Designing a minibinder for an archaeal S30EA ribosomal protein

Consider a tyrosine, part oily ring and part hydrogen-bonding hydroxyl, set among the charged side chains of a helix, with a strand nearby. It belongs to our target, an archaeal sigma 54 modulation protein / S30EA ribosomal protein, possibly just one domain of it. Every structure and binding effect here comes from calculation, not experiment.

The target reads: MEKTEQIQLKGIELLDEKEKKIADKLFDEYYTKIKRKIKNLTSLRIHIKEYNKEGKRKKYSINAETVSSGKIFKANSSDWNFAATIHDVFNKILTQAEHAYHTSDQH

Our 66-residue minibinder starts as: QPPYHFPPVNVNLNDPKDRRRVRRELRRLRREAKGNPEARRIIDEVLRSGLKDYLKAYFRLRRVLQ

This is the structural model for those sequences.
Amino acid sequence: MEKTEQIQLKGIELLDEKEKKIADKLFDEYYTKIKRKIKNLTSLRIHIKEYNKEGKRKKYSINAETVSSGKIFKANSSDWNFAATIHDVFNKILTQAEHAYHTSDQH
Amino acid sequence: QPPYHFPPVNVNLNDPKDRRRVRRELRRLRREAKGNPEARRIIDEVLRSGLKDYLKAYFRLRRVLQ
Repeated sequence: MEKTEQIQLKGIELLDEKEKKIADKLFDEYYTKIKRKIKNLTSLRIHIKEYNKEGKRKKYSINAETVSSGKIFKANSSDWNFAATIHDVFNKILTQAEHAYHTSDQH
Repeated sequence: QPPYHFPPVNVNLNDPKDRRRVRRELRRLRREAKGNPEARRIIDEVLRSGLKDYLKAYFRLRRVLQ
């Protein structure tokens, strides 16, 4: 029996064409990094929200969760810059993974 | 220039219903991408693998079919 990860990518349909291009590029790049750093990934959940679209600057909020055997990493980020929000939320995930798999006992 | 119908990304690929839906939508996209050999190759590879690394294939397809 082949097993693959559970995938949830909510809110991507809310993005305009420019934002979709940013997401397509950055999610691919970070997914590669996540797969490299988090072995046996079983779930990836991403939820994008947008606020204050009318008459004001658009603000973005992204929640991310990764599940692997024995570890759950969660992060959130909010920013007026969409690319910055993506970078921040995924770097928070990757930092948590780095700390969880990298121990000082390796001296 | 027609809009492409990409397969879903809110799925549980251990669920046979979701796997069938994703495979069906990939085959539809393959037909829509008749003039794009790279896209058709990506689709064939992911179908042949049993949807291994489907999310990576999804993003590759979005870039190639822009």

That tyrosine is the target's Y31. The starting binder has no reliably modelled position on the target, and each round alters the running best and is compared with it.

Round one makes E25G, K52E and Q66S, and the predicted call is: far better. The binder now settles into a defined position. Its G25, in the first helix, makes no lasting contact, while in the loops its E52 grazes target M1 and K3 and its S66 grazes target D24. Swapping lysine for glutamate may ease repulsion from K3, but these light contacts hardly explain the gain, and no change is tested alone. All three carry forward.

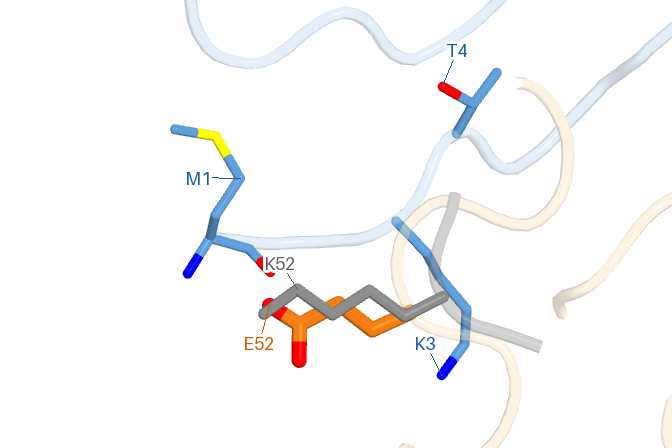
K52E near target M1, K3 and T4, with the old side chain gray, the new one orange and target residues blue. The close-ups each come from a single predicted structure, whose polar contacts are dashed; some don't hold up in repeat predictions, and the text doesn't count them.

Round two tries L13F, and the modelled interaction is badly undermined. This binder loop residue keeps its backbone hydrogen bond and packing with target E5, and even reaches target I7. But binder V11 and Y54 stop packing against I7, and binder R63 against target D28. The larger ring seems to unsettle its neighbors.

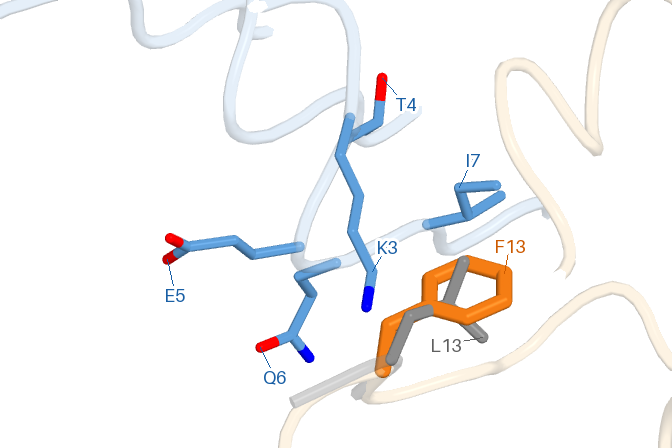
L13F beside target residues K3 through I7.

With V11I, L51I and F59Y in round three, predicted affinity points sharply down, and no dependable pose remains. Binder V11 had paired its backbone with target I7, while L51 made no regular contact. Binder F59, on the third helix, lay against target L9, F27, D28, Y31 and L44. An added hydroxyl may suit that largely oily patch poorly, though any of the three changes could be responsible.

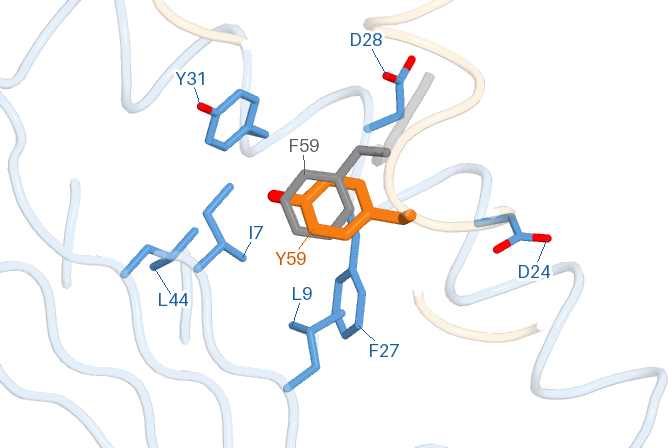
F59Y among target I7, L9, F27, D28, Y31 and L44.

Round four's N10T, N12Y and R63N variant is thought to be far less able to bind, and its placement becomes uncertain. On the binder's strand, N10 had packed against target Q8 and hydrogen-bonded to the backbone of target L9, while N12 only brushed the target. Binder R63, on the third helix, formed salt bridges with target D28 and E29, which neutral asparagine cannot do.

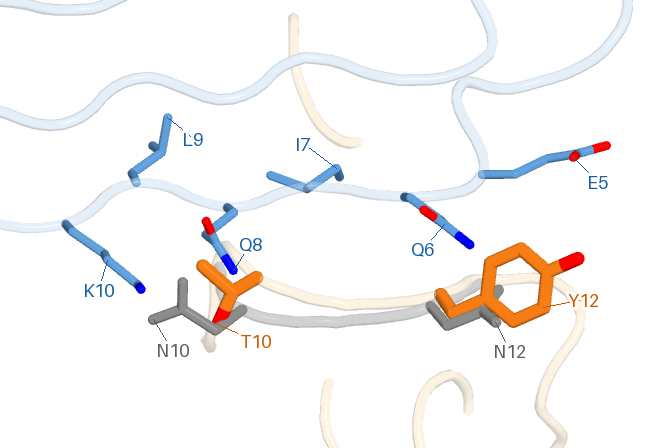
N10T and N12Y, laid onto the earlier pose, beside target E5 through K10.

Round five makes D53M, and the computed verdict is: far worse. The aspartate, in a binder loop, hydrogen-bonded to target Y31 and formed a salt bridge with target K35. Methionine merely rests against both, and binder Y54, L55 and Y58 lose hydrophobic contacts too. Those polar links plausibly hold the adjoining helix in place.

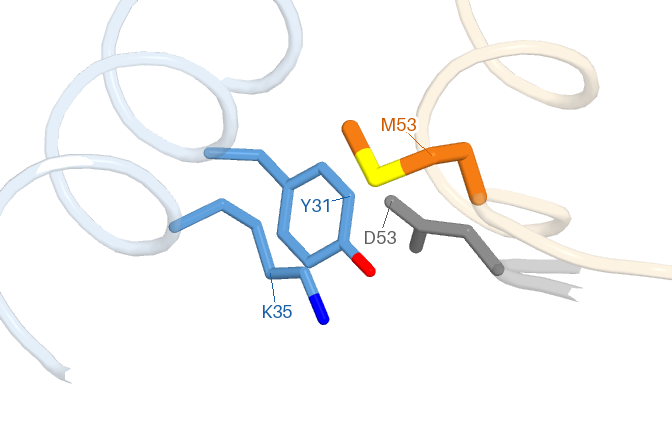
D53M with target Y31 and K35.

Under round six's N12Y, L13Q and K56I, the predicted interaction weakens greatly, and the pose is unresolved. Binder N12 had only a glancing contact, but L13 held target E5, and K56, on the third helix, leaned on target Y31. Both packing partners are replaced at once, so we cannot divide the blame.

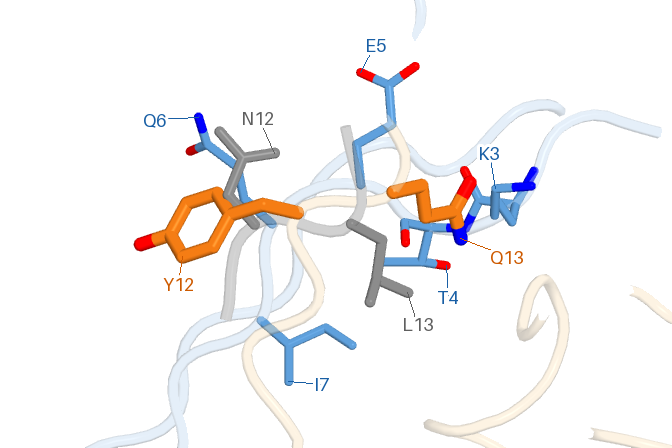
N12Y and L13Q, laid onto the earlier pose, near target K3 through I7.

For N10R, L55F and S66N in round seven, expected affinity drops steeply, with no trustworthy pose. Binder N10 had touched target Q8 and L9, and S66 skimmed target D24. Binder L55, on the third helix, fitted against target I7, Y31 and L44. Phenylalanine is also oily but may be too bulky there, a guess the accompanying changes leave open.

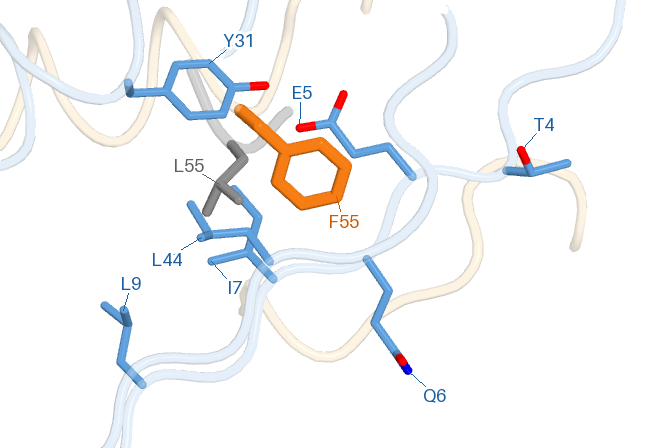
L55F near target I7, L9, Y31 and L44.

Round eight's V9T is thought to leave the binder better able to bind. Valine, just before the binder's strand, packed against target L9. Threonine keeps that packing and adds a backbone-to-backbone hydrogen bond with it. Binder N12 now packs on target Q6, although binder N10 loses its bond to L9. Threonine has valine's branched shape and may let the strands pair more neatly. T9 stays.

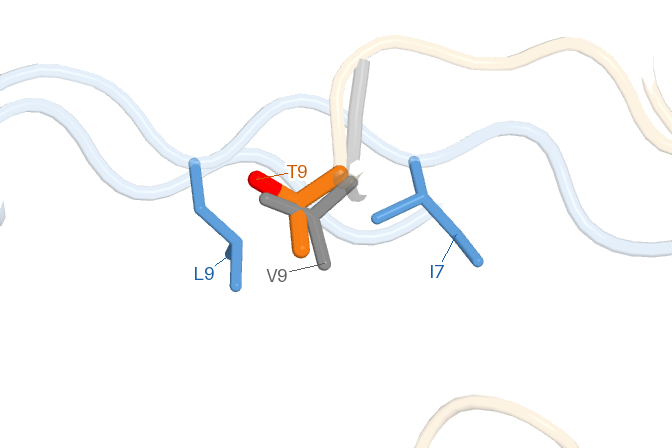
V9T beside target I7 and L9.

Round nine tries R63H, and the prediction reads: far worse. The binder's arginine lay along target K25 and D28 and bridged to D28 and E29; with histidine, no convincing pose emerges. Shorter and mostly uncharged, histidine is probably a poor partner for that acidic pair.

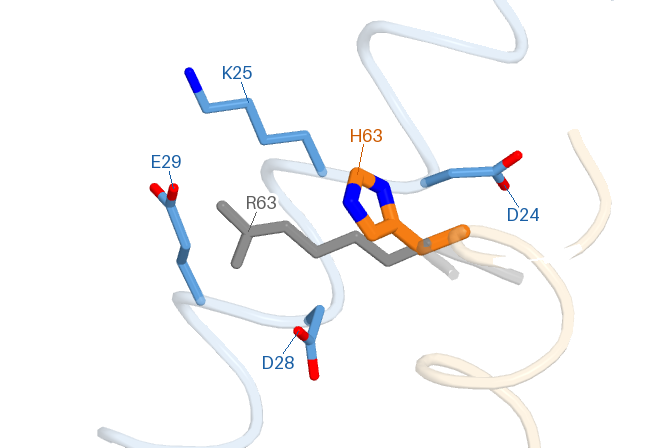
R63H facing target D24, K25, D28 and E29.

Through H5E, F6Y and R19K in round ten, the modelled interaction is reinforced. Binder loop positions 5 and 6 make no sustained contact before or after. Binder K19, on the first helix, now comes near target K3, a like charge that should not help. Elsewhere, binder R60 gains a salt bridge with target D28. That may contribute, but the changed residues' own contacts do not explain the gain. All three are kept.

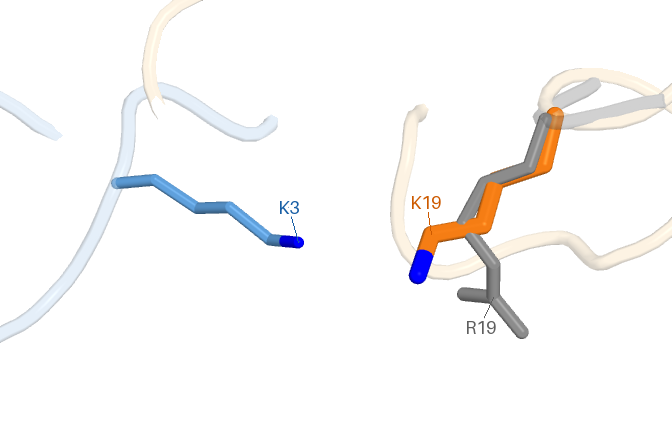
R19K near target K3.

With D53Y in round eleven, computed affinity falls a long way, and the binder has no clear placement. Its aspartate had engaged both target Y31 and K35. Tyrosine can hydrogen-bond, but it is bulky and neutral, so, as with methionine, the missing negative charge is a likely cause.

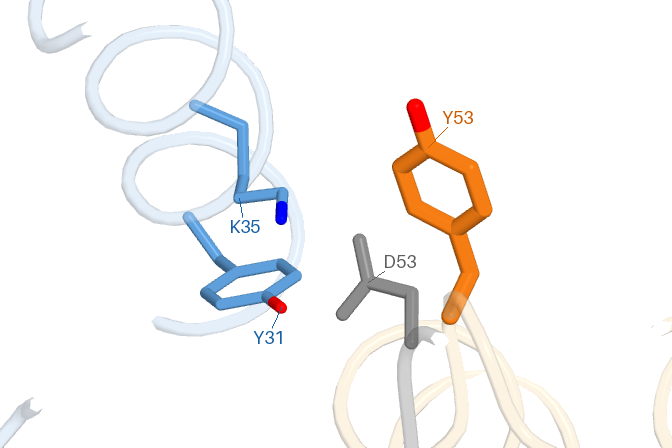
D53Y beside target Y31 and K35.

Round twelve's N12F, Y58W and S66A are expected to leave the binder much less able to bind, and the pose is no longer credible. Binder N12 had packed on target Q6, Y58 on target L9, and S66 had by now formed a hydrogen bond with target D24. Larger rings might crowd the target's strand, and alanine lacks serine's hydroxyl.

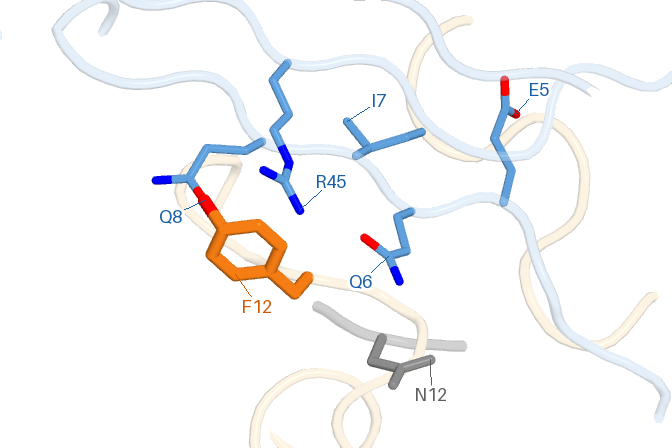
N12F near target E5, Q6, I7, Q8 and R45.

Round thirteen combines L13Y, K19R and E52M, and the predicted call is again far worse, without a settled pose. Binder L13 had gripped target E5, while K19 and E52 sat near target K3. Methionine removes a negative charge from beside that lysine, and tyrosine at 13 may repeat phenylalanine's trouble, though neither is isolated here.

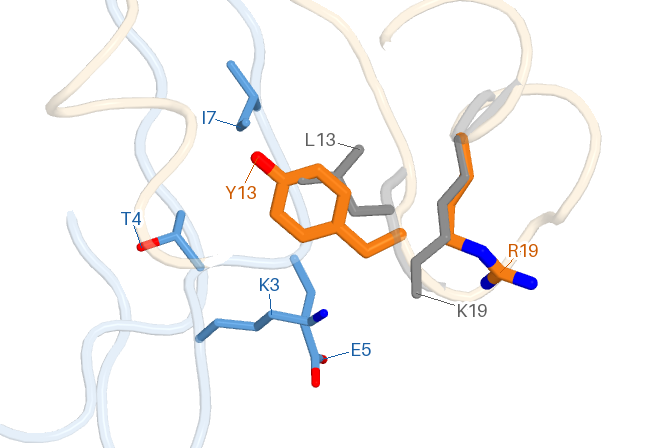
L13Y and K19R, laid onto the earlier pose, near target K3, T4, E5 and I7.

Owing to L51I, D53Q and F59D in round fourteen, the computed interaction is severely undermined, and the pose is indeterminate. Binder L51 only grazed target K3. But glutamine at 53 cannot form the salt bridge to target K35, and aspartate at 59 would put a charge against the oily patch, close to the target's own D28. Either could be costly.

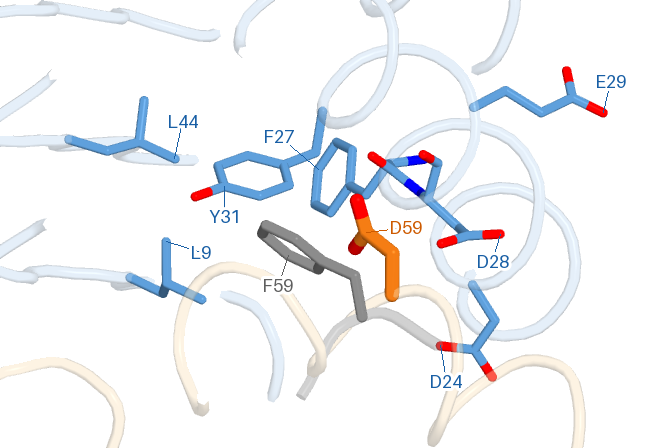
F59D, laid onto the earlier pose, among target L9, F27, D28, Y31 and L44.

For Q1I, N10Y and R62T in round fifteen, the affinity forecast is sharply down, with no secure placement. Binder Q1 made no steady contact, and N10 by now only brushed target I7 and Q8. Binder R62, on the third helix, formed a salt bridge with target D24. Threonine cannot replace that, making it a suspect, if an unproven one.

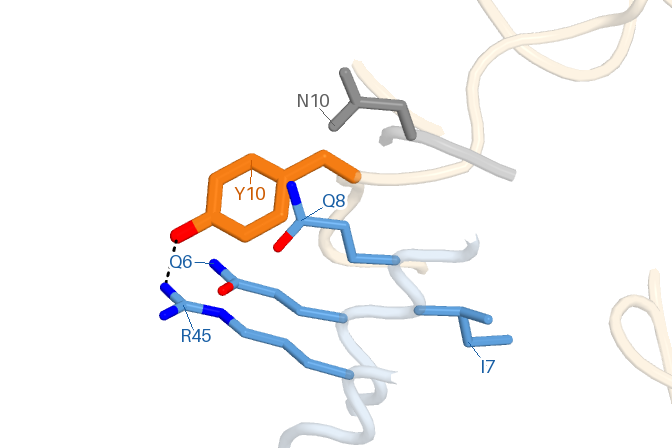
N10Y near target Q6, I7, Q8 and R45.

Round sixteen's N14H, D53F and R63D variant is thought to bind far less well, and it finds no reliable pose. Binder N14, in a loop, had hydrogen-bonded to target E5. Phenylalanine at 53 offers no charge to target K35, and aspartate at 63 would face target D28 and E29, presumably turning attraction into repulsion.

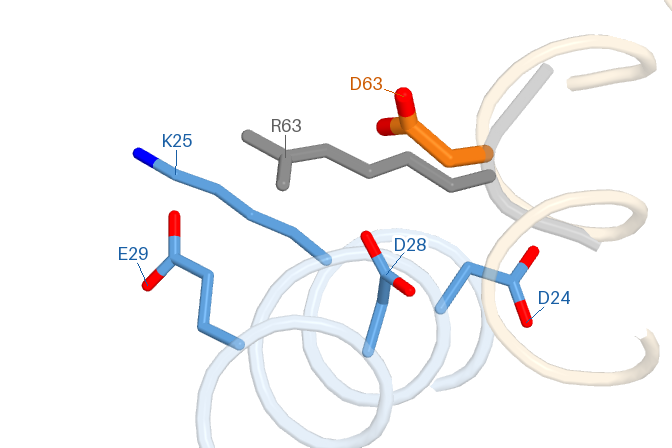
R63D, laid onto the earlier pose, facing target D24, K25, D28 and E29.

Round seventeen brings T9S, N10S and N12D, and the modelled verdict is: much worse, with the pose in doubt. Binder T9 had paired with target L9, N10 brushed the target's strand, and N12 packed on target Q6. Serine and aspartate favor strands less than threonine does, so together these changes may loosen the pairing.

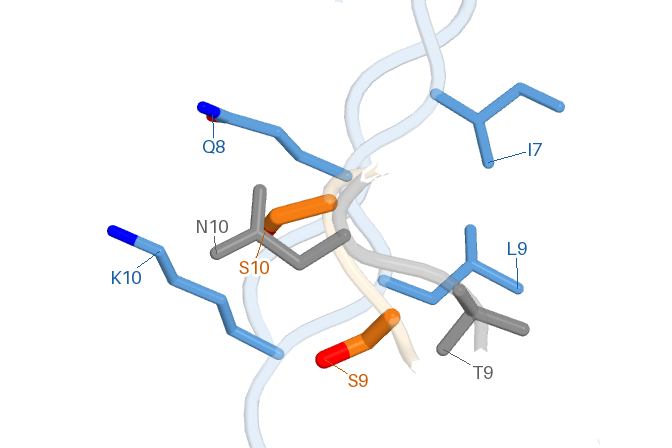
T9S and N10S, laid onto the earlier pose, beside target I7 through K10.

Due to R63Q in round eighteen, the predicted interaction is greatly weakened. Glutamine packs on target D24 and D28 and hydrogen-bonds to D28, but both of arginine's salt bridges are gone. Binder T9 and K56 gain polar contacts, while binder D53, Y54 and F59 lose packing on target Y31, I7 and L44, respectively. As with the other substitutions here, losing the positive charge seems to be what hurts.

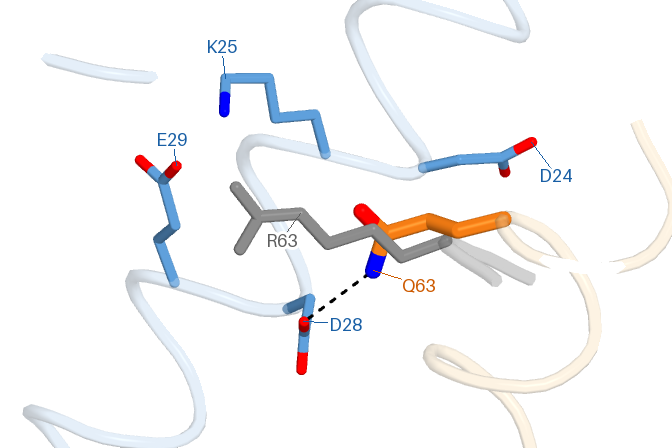
R63Q with target D24, K25, D28 and E29.

The overall best is therefore the round-ten design, carrying H5E, F6Y, V9T, R19K, E25G, K52E and Q66S. It is predicted to bind far better than the start, with a confidently modelled interface.

Its sequence is: QPPYEYPPTNVNLNDPKDKRRVRRGLRRLRREAKGNPEARRIIDEVLRSGLEDYLKAYFRLRRVLS

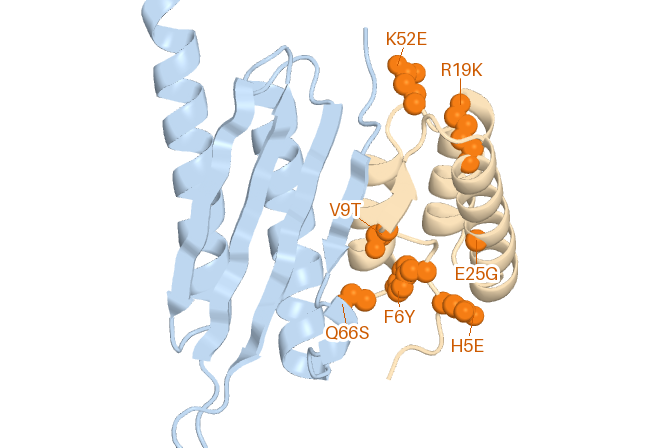
The final complex, with the target pale blue, the binder pale orange and side chains that differ from the start as orange spheres.

So what does this target want? The predictions favor a binder segment that pairs backbones with the target's strand: T9 with target L9, V11 with target I7, and L13 with target E5. They prefer threonine to valine at binder position 9, and leucine to an aromatic ring at 13.

They also favor a helix laying Y54, L55, Y58 and F59 over the hydrophobic patch of target I7, L9, F27, Y31 and L44. Enlarging those side chains or adding polarity looks risky, though it was tried only alongside other changes.

Around that patch, the predictions favor matched charges: binder D53 for target Y31 and K35, and binder R60, R62 and R63 for target D24, D28 and E29. The evidence is firmest at 53 and 63, so avoid giving up the aspartate or the arginine there, even for a residue that still touches the target.